Mutations in a nanobody designed against a viral RNA demethylase

The target is an RNA demethylase from unclassified Caudoviricetes, possibly a single domain of it: MPERSPLSEIFCRNTTIAAMERALGVSNIDPKHVDCWANRYRVGERIAPHRDSSGSVQFIVCLKAPIDLTSGGILHLKVADALFPCPLTPGDALLWEATSIEHWTTPLVATQHEPTPERITLVGRYYL

The starting nanobody, numbered sequentially like the target rather than by an antibody scheme, is: QVQLVESGGGLVRTGGSLRLSCAASGSNLRKSNVKWYRQAPGLQREWIATIQPRGHIFYASSVEGRFTGSRENEETVYLYLNNLEPEDTAVYYCEVGPQFSLDDYWGQGTQVTVSS

Predicted starting complex, target first:
Amino acid sequence: MPERSPLSEIFCRNTTIAAMERALGVSNIDPKHVDCWANRYRVGERIAPHRDSSGSVQFIVCLKAPIDLTSGGILHLKVADALFPCPLTPGDALLWEATSIEHWTTPLVATQHEPTPERITLVGRYYL
Amino acid sequence: QVQLVESGGGLVRTGGSLRLSCAASGSNLRKSNVKWYRQAPGLQREWIATIQPRGHIFYASSVEGRFTGSRENEETVYLYLNNLEPEDTAVYYCEVGPQFSLDDYWGQGTQVTVSS
């Protein structure tokens, strides 16, 4: 069973599951098979290019992003041969196939105008 | 409230190895991102590794290939430091990312000193 947390209350509530099922055209998402966490990234942090090791769908929600793009922390997705930079802002969400989509973030970079940039995302990983 | 304790630091010669531990009291770390940072005197705290739940481990380029993160049980996360250099001398901290509020939890740090 997933442990109770504010994140599981968000990603596992009936309305969220119903929305995900509608978006994916399925009817079999089990809320007990949803992993949830948050990521906070600080100066220097990045995620190297990879595909996730498990899960069917990754759903992320941006809570905080750097003030401008020169501060980095930009998510990139590679779908087939096409490259999609995704400079998310608070409230934006993305959904992708977890094990098949290569993705990474550029490092967060301190600038004079933004010496302590941050990126915060909420993550739900769904298993079909 | 979660309390974190880092341990495993010490004095080691160049080329040596250490194993750092990050342990939680009052909770477990199974579902949490655990991150390692270090801070040398007079410098900013530097991110060095992120150990995701059930997932990938990411490293700063300065330590990739030399440091290895590990989850060996639900209560403790490790950072193996290999081929240490004097530039790795710092206080090492673990952090558990936000779960309930956006507050982070930090340990008090463990000193690593690498002599030539």

All structures are modelled rather than measured, so every effect on binding is a prediction.

The first mutant changes F to Y at position 100, where the CDR3 ring rests against the target's S5. Computed against the starting design, the mutation is flat for binding. Tyrosine keeps that contact, with no apparent partner for its hydroxyl, while the binder's H56 loses a hydrogen bond to the target's S53 backbone. The starting design remains the template, the best design so far, on which each mutant is built.

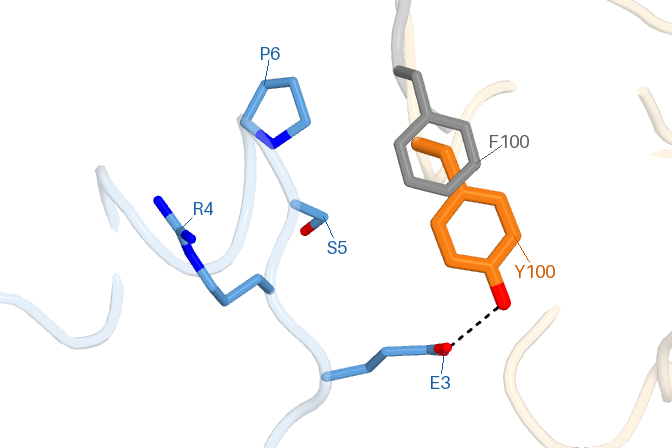
F to Y at position 100, with the old side chain in gray, the new one in orange and target residues E3, R4, S5 and P6 in blue. In every panel, a dashed line is a polar contact in that particular model; some don't hold up in repeat predictions, and the text doesn't count them.

The next mutant combines F to P at position 58 in CDR2 with L to S at position 102 in CDR3. F58 lies against the target's I47, A48 and H50, while L102 touches target L63 and makes a backbone hydrogen bond to target R40. The pair makes predicted binding much weaker, and no reliable complex emerges. Both mutations remove hydrophobic surface, and proline may also distort the backbone, so either could be responsible.

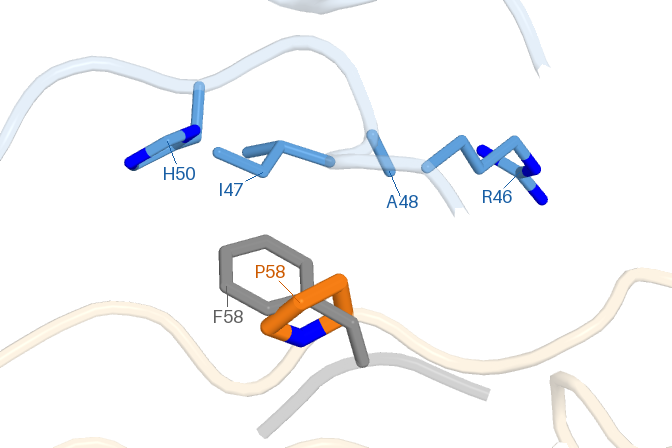
F to P at position 58, with target residues R46, I47, A48 and H50.

Y to H at position 59 alters a CDR2 residue that hydrogen bonds to the target's R46 through its own backbone. In this binder, the mutation does not appreciably alter predicted binding, and the template stands. Histidine keeps the bond, which needs no particular side chain, and the binder's H56 gains a contact with target D52.

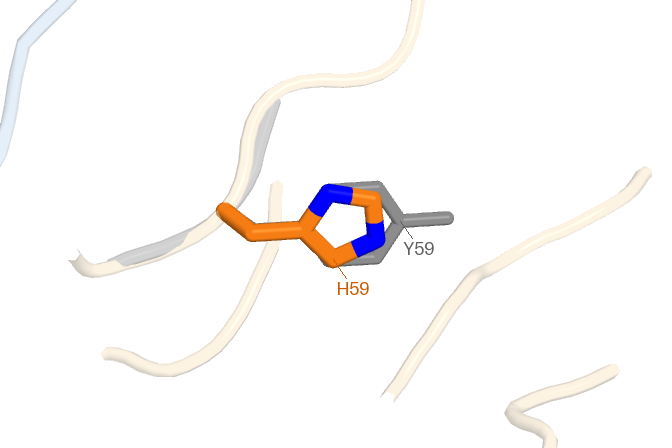
Y to H at position 59, with no target residue close enough to be drawn.

F to W at position 58 enlarges the ring that meets the target's I47, A48 and H50. Relative to the template, the computed outcome is negative for binding. Tryptophan reaches the same residues, but the binder's framework W47 loses touch with target R46, suggesting that the extra bulk disturbs the neighbouring fit.

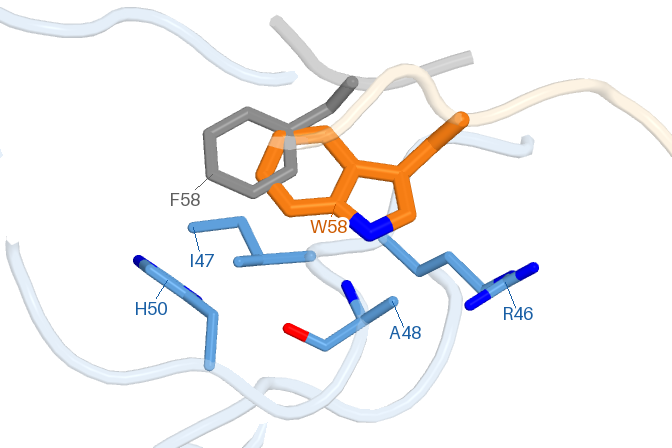
F to W at position 58, with target residues R46, I47, A48 and H50.

Y to G at position 59 removes the side chain from the residue whose backbone bonds to target R46. This makes predicted binding essentially no different, and the template is unchanged. Glycine only grazes R46, so neither the ring nor the bond seems to contribute much.

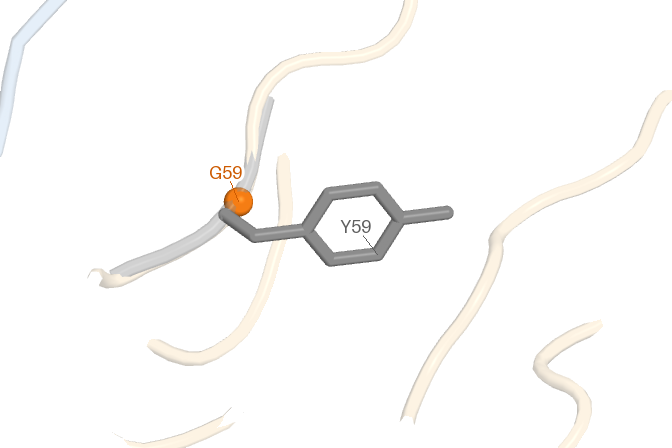
Y to G at position 59, with no target residue close enough to be drawn.

N to I at position 33 in CDR1 comes together with H to D at position 56 in CDR2. N33 hydrogen bonds to the target's N39, and H56 leans on target H50 while bonding to the backbone of R51 and S53. The pair boosts predicted binding and becomes the template. I33 lies against target W37 and N39, while D56 forms a salt bridge with target R125 and bonds to both the backbone and side chain of S53, despite the nearby negative charge of target D52. The binder's K35 now bonds to N39, and its P53 meets W37. Hydrophobic contact and charge pairing may both help, but their shares cannot be separated here.

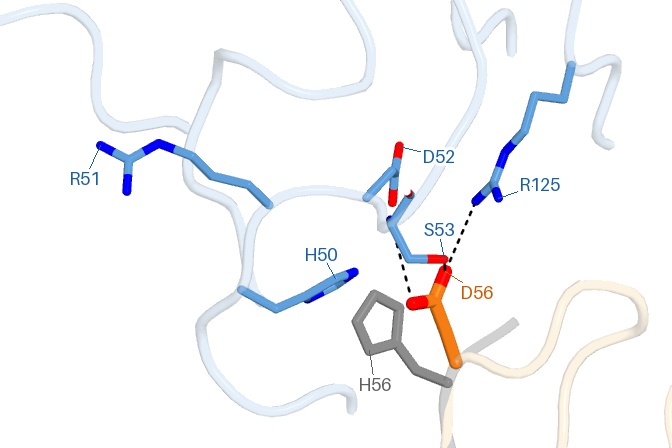
H to D at position 56, with target residues H50, R51, D52, S53 and R125.

F to Y at position 58 adds a hydroxyl to the ring beside the target's I47, A48 and H50. The computed effect is negative for binding, and the template is retained. Tyrosine gains a hydrogen bond to H50 but loses contact with A48, probably because accommodating the hydroxyl shifts the ring.

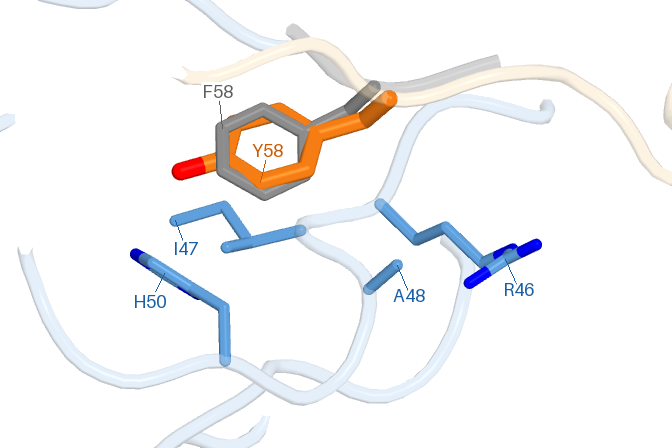
F to Y at position 58, with target residues R46, I47, A48 and H50.

D to L at position 56 is paired with F to R at position 100. In the template, D56 engages the target's S53 and R125, and F100 touches target P2 and S5. The pair makes predicted binding far weaker, leaving no dependable placement of the binder. Leucine cannot make aspartate's polar bonds, and arginine puts a charge where a nonpolar ring sat, but neither mutation can be blamed alone.

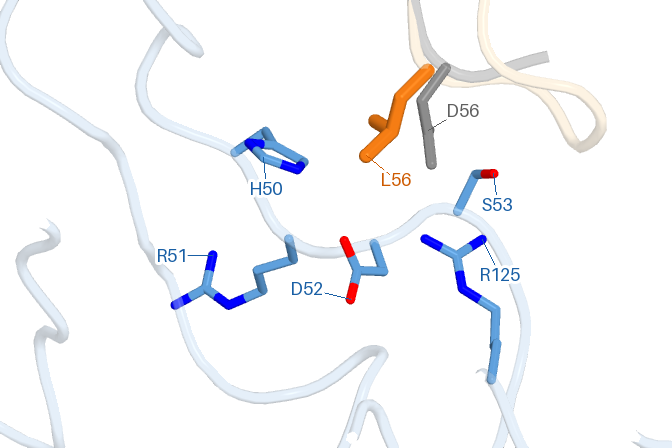
D to L at position 56, laid onto the earlier design's pose, with target residues H50, R51, D52, S53 and R125.

D to N at position 56 keeps the size of the residue facing target S53 and R125 but removes its charge. In this binder, the mutation reduces predicted binding. Asparagine touches target H50 and bonds to the backbone of R51 and S53, much as histidine did, but has no salt bridge. The carboxylate therefore appears to be worth more than any repulsion from target D52, and D56 stays.

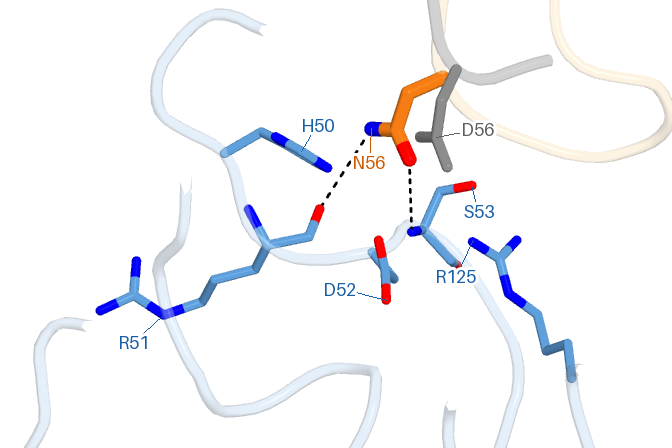
D to N at position 56, with target residues H50, R51, D52, S53 and R125.

F to L at position 58 puts a smaller, branched side chain in place of the ring against target I47, A48 and H50. Computed against the template, it is negative for binding. Leucine misses A48, and the binder's framework E64 loses its salt bridge with target R46. Hydrophobicity alone seems insufficient without phenylalanine's shape.

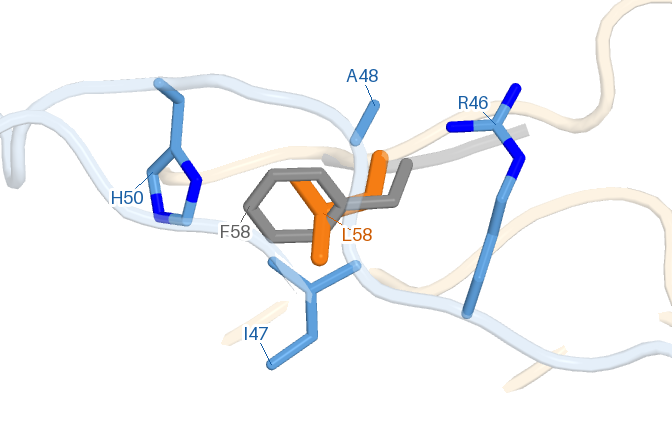
F to L at position 58, with target residues R46, I47, A48 and H50.

G to Y at position 97 introduces a ring at a CDR3 site with no steady target contact. It makes predicted binding stronger, and this mutant becomes the template. Y97 settles against the target's A38 and N39, probably filling space that glycine left empty. Around it, the binder's Y37, Q99 and F100 gain contacts with target R42, D35 and S8, respectively. These gains seem to outweigh the loss of the binder's P98 contact with A38 and of the bonds from its L102 and D104 to target R40.

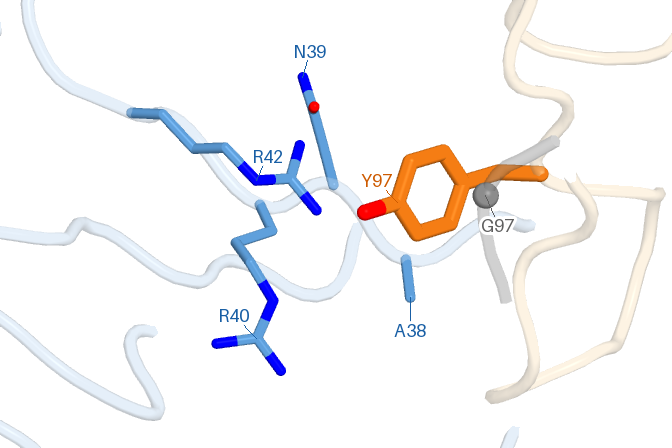
G to Y at position 97, with target residues A38, N39, R40 and R42.

I to D at position 33 places an acid where the binder rests on target W37 and N39. The mutation sharply reduces predicted binding and is not kept. Aspartate scarcely reaches this patch, and several other contacts disappear, including the bond from the binder's K35 to N39. A short, charged side chain is probably costly to bury beside a tryptophan without a compensating partner.

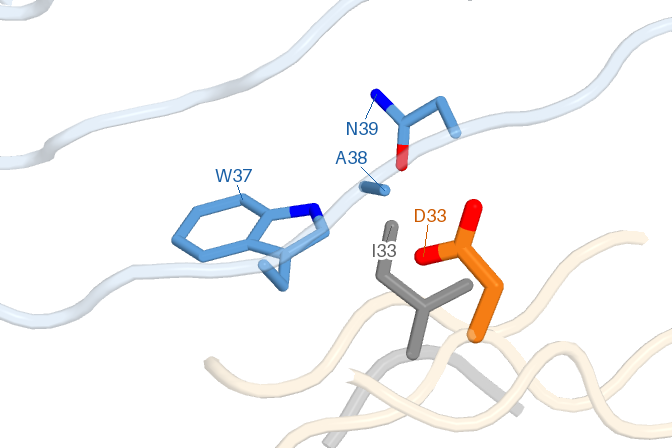
I to D at position 33, with target residues W37, A38 and N39.

F to L at position 58 now recurs in the template carrying Y97, where the ring still meets target I47, A48 and H50. The computed outcome is negative for binding. Leucine retains only I47, and the salt bridge from the binder's E64 to target R46 is again lost, as is the bond from its K35 to target N39. The added ring in CDR3 apparently does not make this one dispensable.

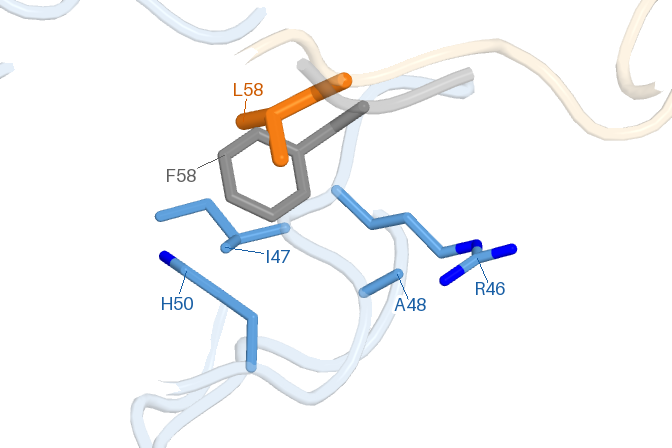
F to L at position 58, with target residues R46, I47, A48 and H50.

K to R at position 35 in CDR1 accompanies Y to F at position 97. K35 forms a salt bridge with the target's E45 and hydrogen bonds to N39 and the R40 backbone, close to the like charge of R42; Y97 covers target A38 and N39. Together these conservative mutations make predicted binding much weaker. R35 keeps the links to E45 and R40 but not N39, while F97 keeps tyrosine's contacts and adds R40. Arginine's broader tip may fit poorly, but the contacts do not explain so large a loss, and the missing hydroxyl could also matter.

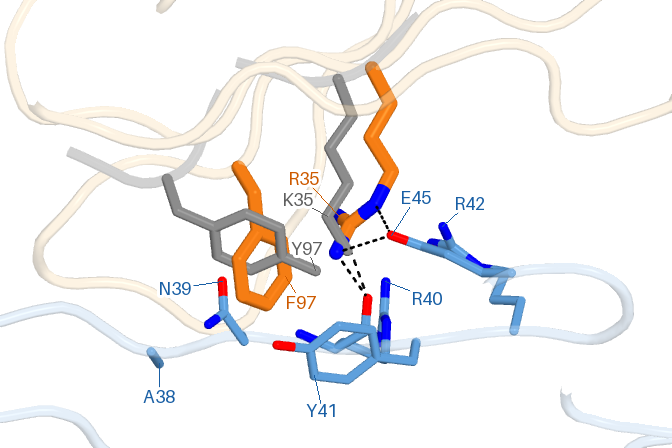
K to R at position 35 and Y to F at position 97, with target residues A38, N39, R40, Y41, R42 and E45.

K to I at position 35, on its own, replaces the amine that links target N39, R40 and E45. In this binder, it greatly reduces predicted binding, and the complex can no longer be modelled with confidence. Isoleucine offers neither a charge nor a side-chain hydrogen bond donor, which probably leaves those polar target groups unsatisfied. The template keeps K35.

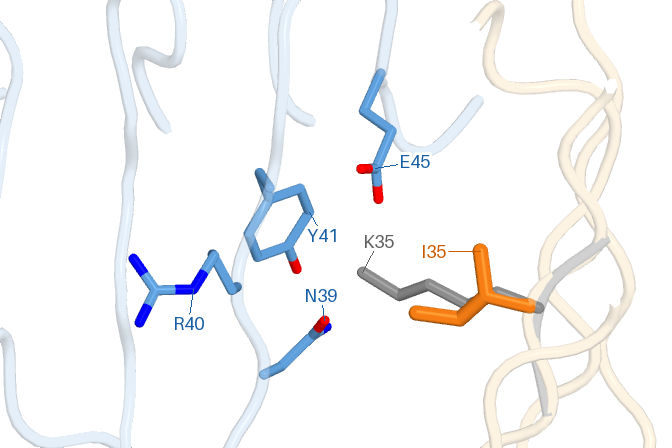
K to I at position 35, laid onto the earlier design's pose, with target residues N39, R40, Y41 and E45.

Q to Y at position 52 alters a CDR2 residue that only brushes the target's I47, H50 and R125. The computed effect is positive for binding, and the mutant becomes the template. Y52 hydrogen bonds to target N39, plausibly because its long, rigid side chain carries a hydroxyl within reach. The binder's K31, T50 and R54 also gain hydrogen bonds to target W37, E45 and S53, respectively, while its Y37 and Q99 lose theirs to E45 and the C36 backbone.

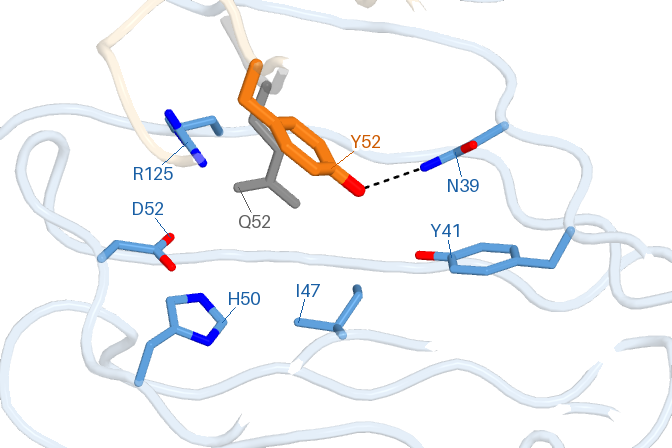
Q to Y at position 52, with target residues N39, Y41, I47, H50, D52 and R125.

K to M at position 35 is combined with Q to N at position 99 in CDR3. K35 still links target N39, R40 and E45, and Q99 touches and hydrogen bonds to target D35. The pair makes predicted binding far weaker, with no credible bound arrangement. Methionine approximates lysine's length but lacks its amine, a likely cause given the isoleucine result, although the shorter N99 may contribute.

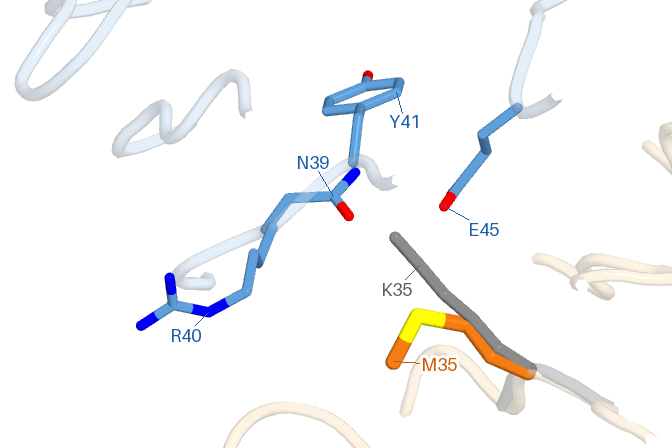
K to M at position 35, laid onto the earlier design's pose, with target residues N39, R40, Y41 and E45.

Y to L at position 59 comes with F to Y at position 100. Y59 bonds to target R46 through its backbone, while F100 now lies against target P2, S8 and C36 and makes backbone hydrogen bonds to S5 and C36. The pair does not noticeably alter predicted binding, and the template stands. All these contacts persist, and Y100 adds a contact with target E3 and a bond to the V34 backbone, without evident benefit. This agrees with the tolerance seen earlier at both positions.

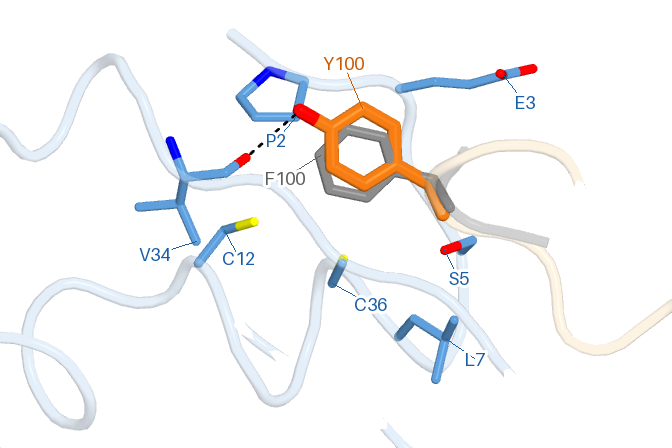
F to Y at position 100, with target residues P2, E3, S5, L7, C12, V34 and C36.

The best design overall carries N to I at position 33, Q to Y at position 52, H to D at position 56 and G to Y at position 97. It is predicted to bind far better than the starting design, with a confidently modelled interface, and its sequence is: QVQLVESGGGLVRTGGSLRLSCAASGSNLRKSIVKWYRQAPGLQREWIATIYPRGDIFYASSVEGRFTGSRENEETVYLYLNNLEPEDTAVYYCEVYPQFSLDDYWGQGTQVTVSS

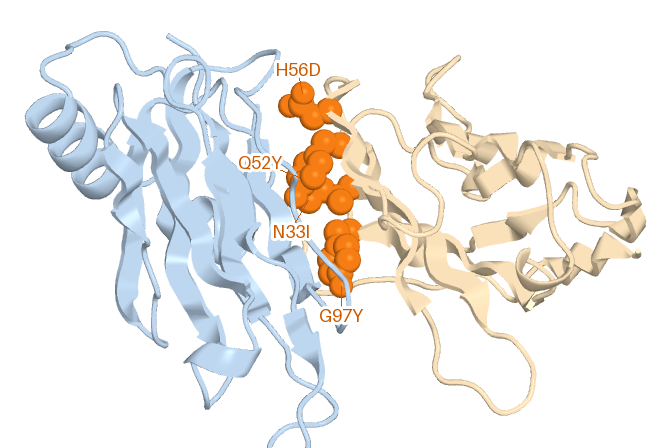
The whole final complex, with the target in pale blue, the binder in pale orange and the side chains that differ from the start as orange spheres.

The predictions favor a binder that closely surrounds the target's strand from D35 to Y41 and the loop after it. They favor lysine at binder position 35, joining target N39, R40 and E45, with hydrophobic isoleucine at position 33 against target W37. Tyrosines suit position 97, covering target A38 to R40, and position 52, bonding to N39. Position 58 prefers phenylalanine against target I47, A48 and H50. Position 56 prefers aspartate to asparagine beside target S53, although its salt bridge to R125 is not evident in the final model. Salt bridges from the binder's K31 and R54 to target D35, E64 to R46 and E95 to R42 persist, but these binder residues are never mutated, so their importance is unknown.

Binder position 59 tolerates varied side chains, and position 100 accepts phenylalanine or tyrosine. The predictions argue against an acid at position 33, against losing the lysine at position 35 or the charge at position 56, and against a larger, hydroxylated or non-aromatic replacement at position 58.